Researcher: The target is a DUF2147 domain-containing protein from Bacteroidota.

Target sequence: MDNINFGWRSLHQGKLTTMLLGFLFLSLTLTAQSSKTAIVGTWLNQEKAAKVEIYQQEEKFFGKIVWLKEPNENGKPKTDNKNPDKSKNSDPIIGLVMLKDFEFDGKSTWENGTIYDARSGKTYSCYLTLQADNTLKVRGYMGISLFGQTNIWTKTN

Starting minibinder: MSNKEKQALEDKLSIALLEYLMEEAEELALEYKRKGDDEKFKHFAELYNYIKRMKEETIEMEGLFDF

In silico complex, binder last:
């Protein structure tokens, strides 16, 4: 019963139990797993003030602003006028690629990307998580993901 | 509690954590200043300023999604 008997029972029972738990976890992960293209499409931000089109280019994912509720400032289209690259300061916000270089993690998160804040000209680390309710959690952060801000996007069209 | 409410609470907790760490760094800096340990005073004063900047930038990110 002790070491040898427990070892033989544990080996057989452990393999079967481990296989069952592994199968259960694998089944759970398979049922919760998204396809890598699931985020491709147009998303409305939480405030309903912007639409961002997420697209794949090669193995990475990007997002560009395709619509603004308030597209003008002082009677002219909003521009990327805080961009550190002065050559871009007259570029319109509509069409701006502000999500860059995301990589699918094989489950439900696209990570290692960045989000650009045109209001400040700053760029932050970012991850995107497709939630069970099919909303997209967009979290920008600096350093570790604890120190950041989140916006919940809904798919549109 | 909704996912939006859970996330808002977590964001408040992260700011509270940064404030707590600032207070601890400040207390350590003052303690070493009183002891005459200028090297450790400078270290914890720099740590305070670093954490303060992290807090300020985290708050600034509240406008990240205002397009």
């Amino acid at each position: 019963m002790d070491n040898i008997n427990f070892g033989w029972r544990s080996l057989h029972q452990g393999k079967l139990t481990t296989m069952l738990l592994g199968f259960l976890f694998l089944s759970l992960t398979l049922t919760a797993q998204s396809s890598k293209t699931a985020i491709v499409g147009t998303w409305l931000n939480q405030e309903k003030a912007a639409k961002v089109e997420i697209y794949q280019q090669e193995e990475k994912f990007f997002g560009k602003i395709v619509w603004l509720k308030e597209p003008n400032e002082n009677g002219k289209p909003k521009t990327d006028n805080k961009n550190p690259d002065k050559s871009k300061n007259s570029d319109p916000i509509i069409g701006l690629v502000m999500l860059k270089d995301f990589e699918f993690d094989g489950k439900s998160t696209w990570e290692n990307g960045t989000i650009y804040d045109a209001r400040s000209g700053k760029t932050y680390s970012c991850y995107l998580t497709l939630q069970a309710d099919n909303t997209l959690k967009v979290r920008g952060y600096m350093g570790i993901s604890l120190f950041g801000q989140t916006n919940i996007w809904t798919k549109t069209n | 509690m909704s996912n939006k409410e859970k996330q808002a609470l977590e964001d408040k907790l992260s700011i509270a954590l940064l404030e707590y760490l600032m207070e601890e760094a400040e207390e350590l800096a003052l303690e070493y200043k009183r002891k005459g340990d200028d090297e450790k005073f400078k270290h914890f004063a720099e740590l305070y300023n670093y954490i303060k900047r992290m807090k300020e930038e985290t708050i600034e990110m509240e406008g990240l999604f205002d397009f």

All structures and binding outcomes here are computed predictions, not measurements.

What does K4->R/E60->Q/M61->R do to the binder?

Modeller: It is predicted to be very harmful. Originally, K4 touches target Q46, while in helix 2, E60 pairs with target K122 and M61 nestles among target Y124, G140 and Y141. The variant cannot be placed reliably, perhaps because arginine brings charge into that snug site.

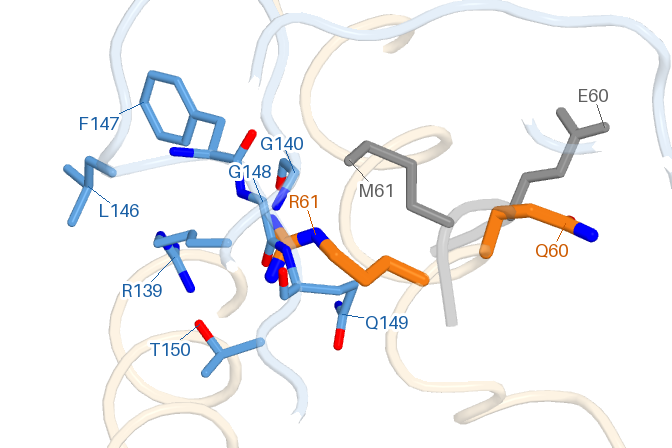
M61->R and E60->Q overlaid on the starting pose near target G140 and Q149, with old side chains gray, new ones orange and target residues blue. Dashes in these pictures mark polar contacts in a single prediction; the text follows the consensus of the predictions, so the two can differ.

Researcher: And L17->M/M61->Q/F65->M?

Modeller: Computed binding goes down sharply, leaving no dependable pose. Three hydrophobic contacts change together: L17 against target F147, M61 against target Y124, and the tail loop's F65 against target I115, V138 and W153.

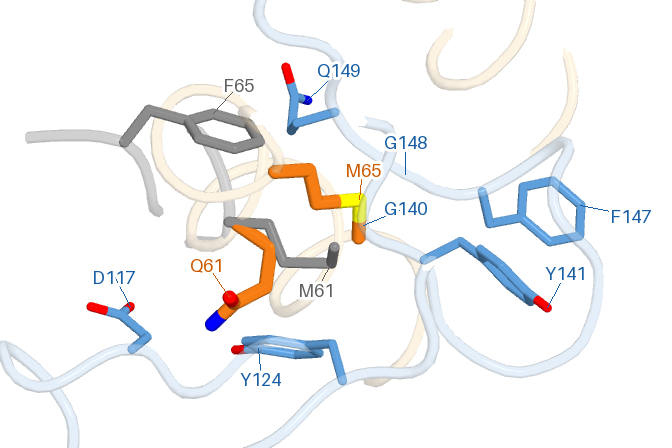
F65->M and M61->Q overlaid on the starting pose near target Y124 and Q149.

Researcher: What about E57->N/E60->M/F67->D?

Modeller: Predicted affinity is far lower, and the placement is uncertain. Both salt-bridge partners of target K122 disappear, and aspartate probably suits target A50, I65 and M98 less than the terminal phenylalanine does.

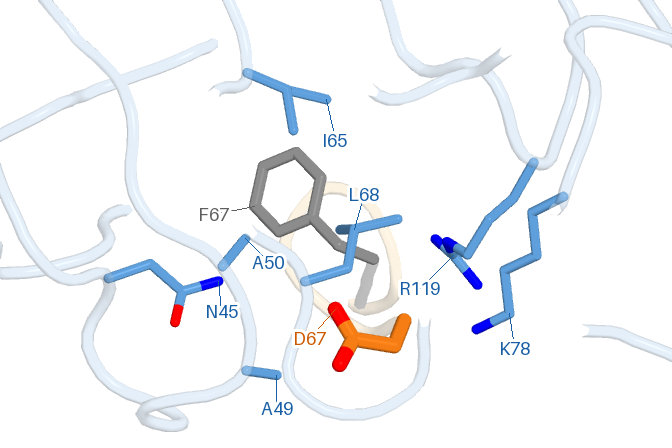
F67->D near target A50, I65 and K78.

Researcher: How does D11->N/S14->G/F65->Y fare?

Modeller: It is expected to enhance affinity greatly, and becomes the incumbent. Y65 keeps most of the ring's packing and adds hydrogen bonds to the target backbone at V138, G140 and Q149. In helix 1, N11 trades a salt bridge with target R139 for hydrogen bonds to R139, Q149 and the T150 backbone, while G14 loosens contact with target L146 and F147. The new bonds plausibly drive the gain, though no substitution is isolated.

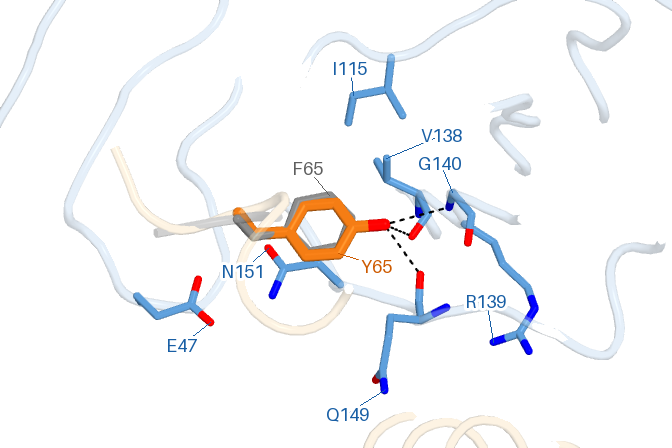
F65->Y near target V138, G140 and Q149.

Researcher: What follows from E10->Q/L18->M/E57->F?

Modeller: It is predicted to be strongly deleterious. In the incumbent, E10 forms salt bridges with target K137 and R139, and E57 with target K122. These vanish, as does E57's hydrogen bond to target Y124. M18 still meets target F147, so the lost acids are the likelier cause.

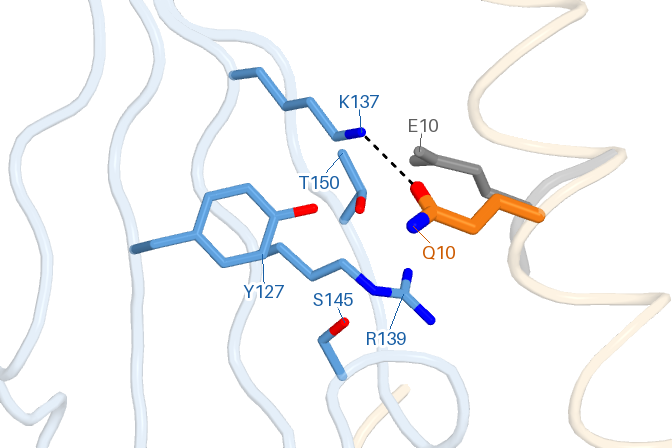
E10->Q near target K137 and R139.

Researcher: And N3->H/E60->K/Y65->Q?

Modeller: Computed binding goes down steeply, with no trustworthy pose. The variant replaces N3, which hydrogen-bonds to target D133, and removes Y65's ring. K60 may also be repelled by target R119 and K122.

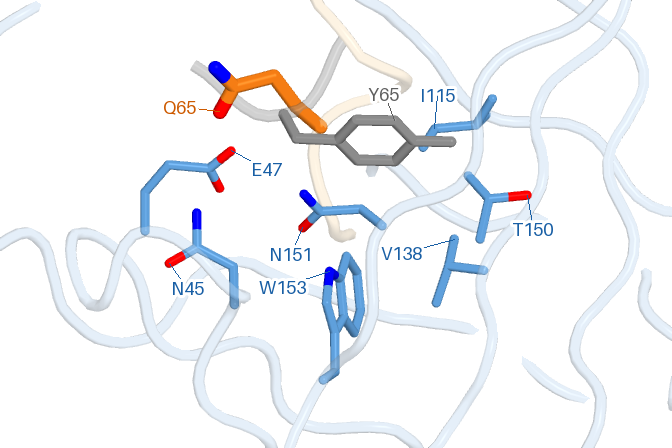
Y65->Q overlaid on the incumbent's pose near target I115 and V138.

Researcher: What about L13->Y/Y65->A/F67->Y?

Modeller: It is predicted to be roughly neutral, so the incumbent stays. Position 13 still just grazes target L146. A65 keeps its backbone bond to target N45 but loses the tyrosine's other interactions. Y67 gains hydrogen bonds to the target backbone at Y116 and A118 and reaches I93 and R119, which may compensate.

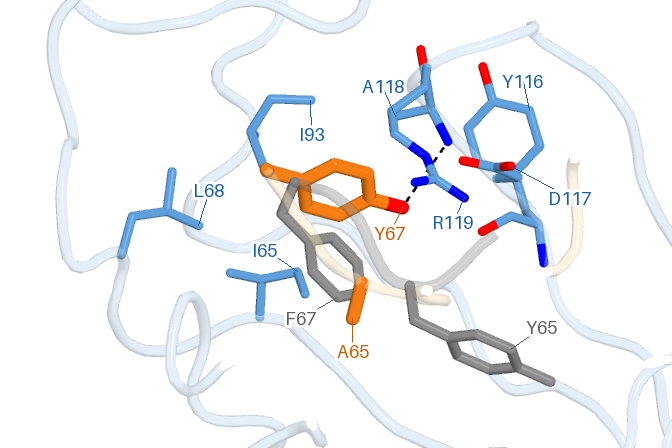
F67->Y and Y65->A with target I93, Y116 and A118.

Researcher: How about M54->E/E57->Q/F67->I?

Modeller: Predicted affinity is much lower. E54 gives up methionine's packing against target M142 and F147, Q57 loses the links to target K122 and Y124, and the smaller I67 no longer reaches target M98. Each loss could contribute.

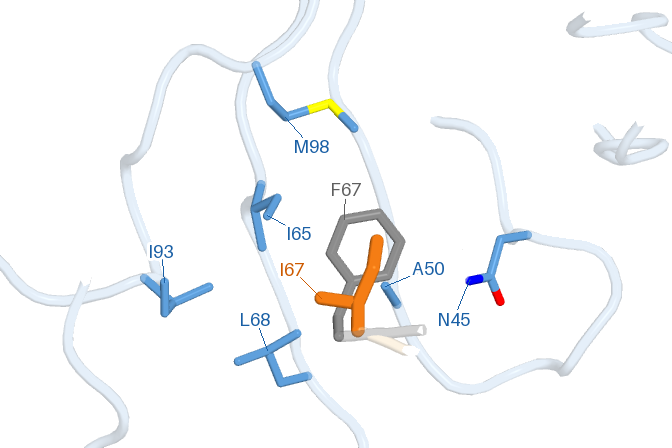
F67->I near target A50, I65 and M98.

Researcher: And N3->I/N11->I/F67->E?

Modeller: It is expected to reduce affinity greatly, and no reliable complex emerges. Isoleucines cannot make the asparagines' side-chain hydrogen bonds to target D133, R139 and Q149, and E67 would bring charge to a hydrophobic patch.

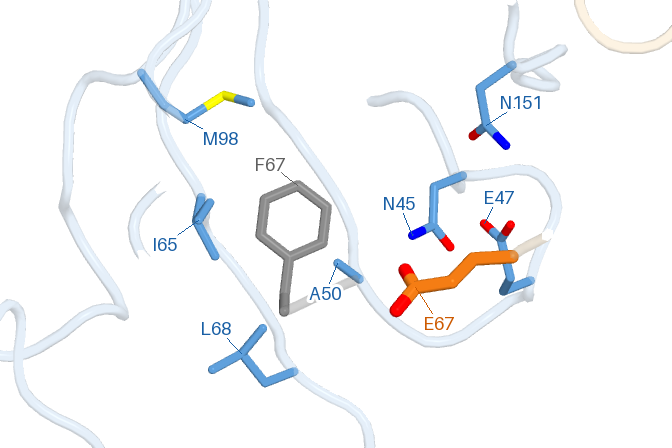
F67->E overlaid on the incumbent's pose near target I65, L68 and M98.

Researcher: What does K4->E/K55->Y/T58->L do?

Modeller: It is predicted to be helpful, and is carried forward as the incumbent. In helix 2, L58 loses a backbone bond to target Q149 but adds M142 to its contacts with F147 and G148. Neither E4 nor Y55 touches the target consistently. Better hydrophobic coverage is one possibility, but leucine cannot be credited alone.

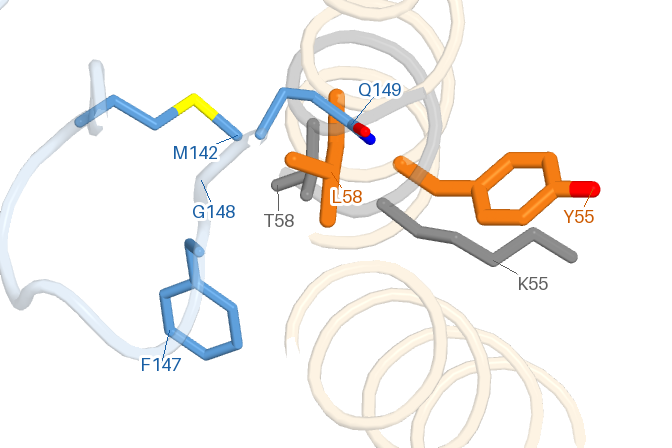
T58->L and K55->Y with target M142 and F147.

Researcher: And E10->R/E62->K/Y65->F?

Modeller: Computed binding goes down markedly. R10 replaces a salt bridge with positive charge beside target K137 and R139. F65 packs like tyrosine but lacks the hydroxyl's bonds to the target backbone. Both probably matter more than position 62, which still only brushes target Q149.

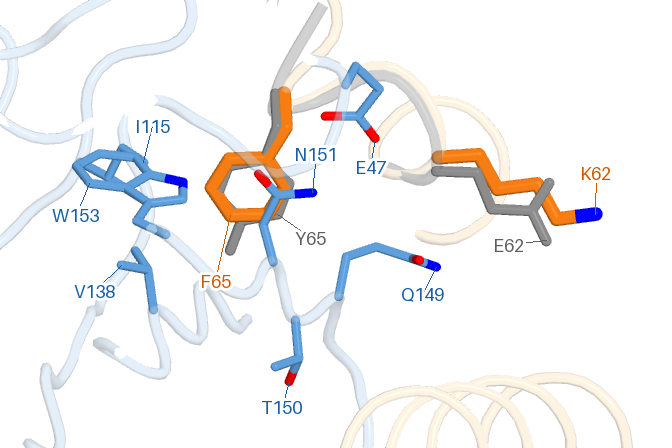
Y65->F and E62->K near target V138 and Q149.

Researcher: How does Q7->Y/N11->Q/G14->I fare?

Modeller: Predicted affinity is lower. Y7 and I14 add packing, against target I152 and F147 respectively, but helix 1's polar network is rearranged. Bonds to target Q46, R139, Q149 and T150 give way to ones with Q131 and G148, and binder E10 loses its salt bridge. The extra bulk apparently does not repay that.

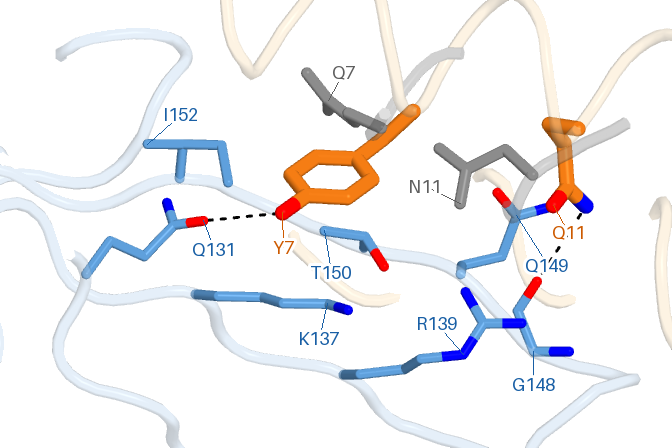
Q7->Y and N11->Q near target Q131, G148 and T150.

Researcher: What about Q7->A/L58->Q/E62->R?

Modeller: It is predicted to be harmless, without displacing the incumbent. A7 loses its hydrogen bonds but rests against target T150 and I152. Q58 trades contact with target M142 for bonds to the F147 and G148 backbone, while R62 stays peripheral. These exchanges seem to balance.

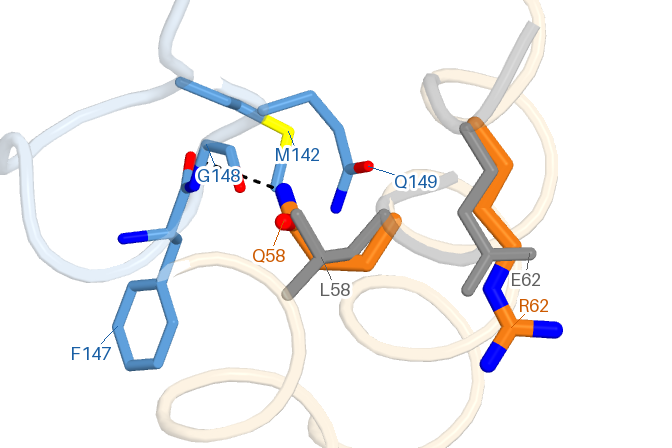
L58->Q and E62->R near target F147, G148 and Q149.

Researcher: And I15->D/L58->Y/L64->N?

Modeller: It is predicted to be highly deleterious, with the binding position unresolved. Asparagine probably cannot replace L64's packing against target I115, D117 and Y124. Added bulk at binder position 58, or D15's charge near target Q149, could also contribute.

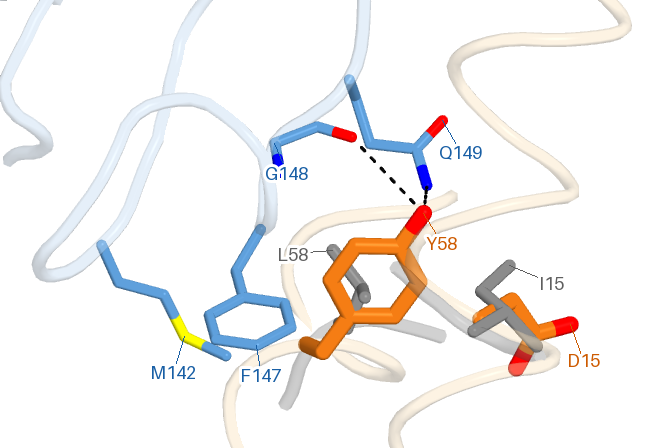
L58->Y and I15->D near target F147 and Q149.

Researcher: What comes of I15->V/M61->V/L64->F?

Modeller: Predicted affinity is far lower, and no convincing pose appears. I15 only skims target Q149, whereas M61 and L64 both lean on target Y124. All three positions stay hydrophobic, suggesting that length and shape matter too.

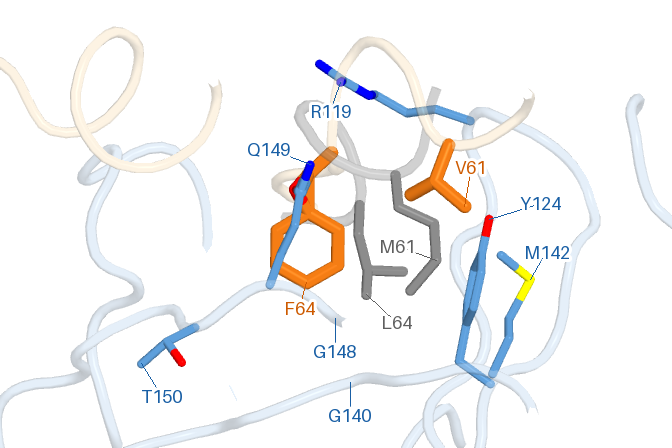
L64->F and M61->V near target Y124 and M142.

Researcher: And Q7->V/M61->Q/L64->D?

Modeller: It is predicted to be very harmful, again without a credible placement. V7 cannot make glutamine's side-chain hydrogen bonds, and polar residues at binder positions 61 and 64 likely undermine the packing around target Y124.

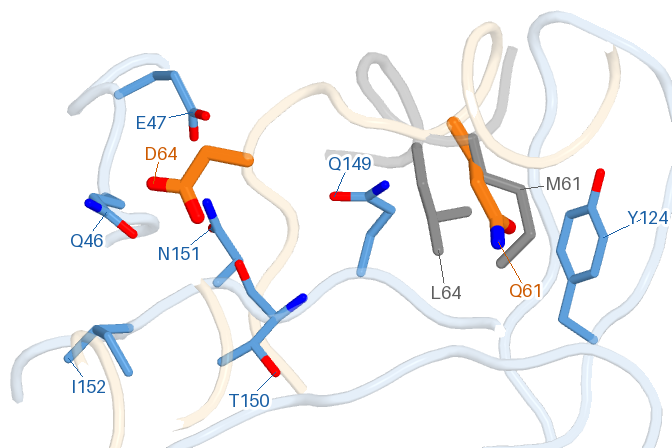
M61->Q and L64->D overlaid on the incumbent's pose near target Y124 and Q149.

Researcher: How about L58->F/E62->Y/G63->Q?

Modeller: It is expected to reduce affinity. F58 keeps leucine's partners and Y62 settles against target Q149, but Q63 loses glycine's backbone bond to target R119. Helix 1 also exchanges bonds to target D133 and Q46 for others. The contacts single out no clear cause.

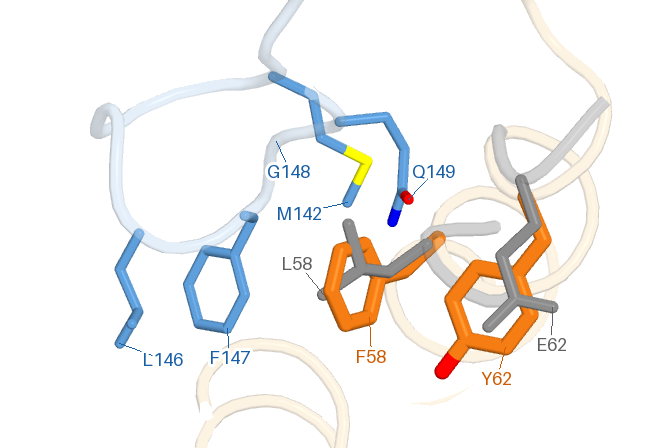
L58->F and E62->Y near target M142, F147 and Q149.

Researcher: And E10->R/G14->Q/Y65->F?

Modeller: Computed binding goes down sharply. Q14 gains contact with target F147 and a bond to the G148 backbone. That apparently cannot offset R10 facing target K137 and R139 together with the loss of Y65's hydroxyl.

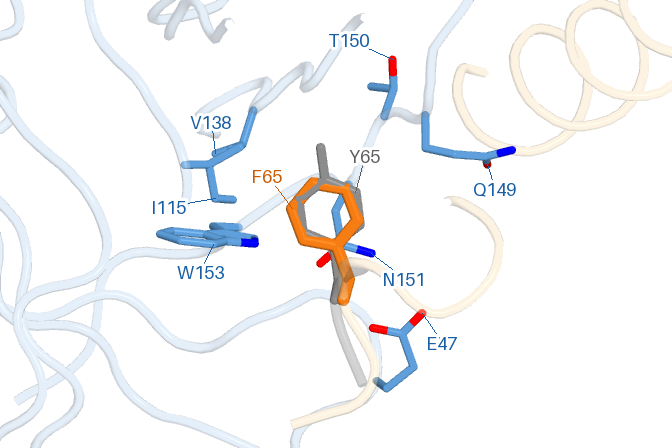
Y65->F near target V138, Q149 and W153.

Researcher: Which design is best overall?

Modeller: The one carrying K4->E/D11->N/S14->G/K55->Y/T58->L/F65->Y, with a confidently modelled interface and far higher predicted affinity than the start.

Its sequence: MSNEEKQALENKLGIALLEYLMEEAEELALEYKRKGDDEKFKHFAELYNYIKRMYEELIEMEGLYDF

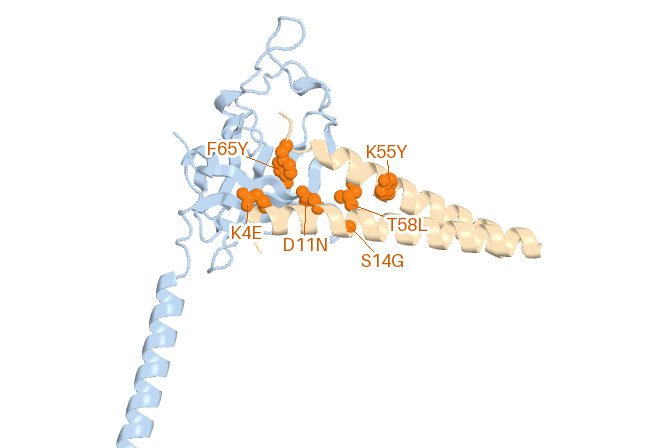
The whole final complex, with the target pale blue, the binder pale orange and side chains that differ from the start as orange spheres.

Researcher: What does this target want from a binder?

Modeller: The predictions favor well-fitted hydrophobic side chains: binder L17, L18, M54 and L58 around target F147, M61 and L64 against target Y124, and an aromatic residue at 67 beside target I65. They also favor hydrogen bonds to the target backbone from binder N11 and Y65, and acids at binder positions 10 and 57 facing target K137 and K122.

Because substitutions come in groups, these preferences are inferences, and some are flexible: binder A7 and Q58 are tolerated together, as is A65 alongside Y13 and Y67. The predictions argue against removing or reversing those two acids, charging position 67, enlarging positions 7, 11 and 14 together, and making 61 and 64 polar or differently shaped.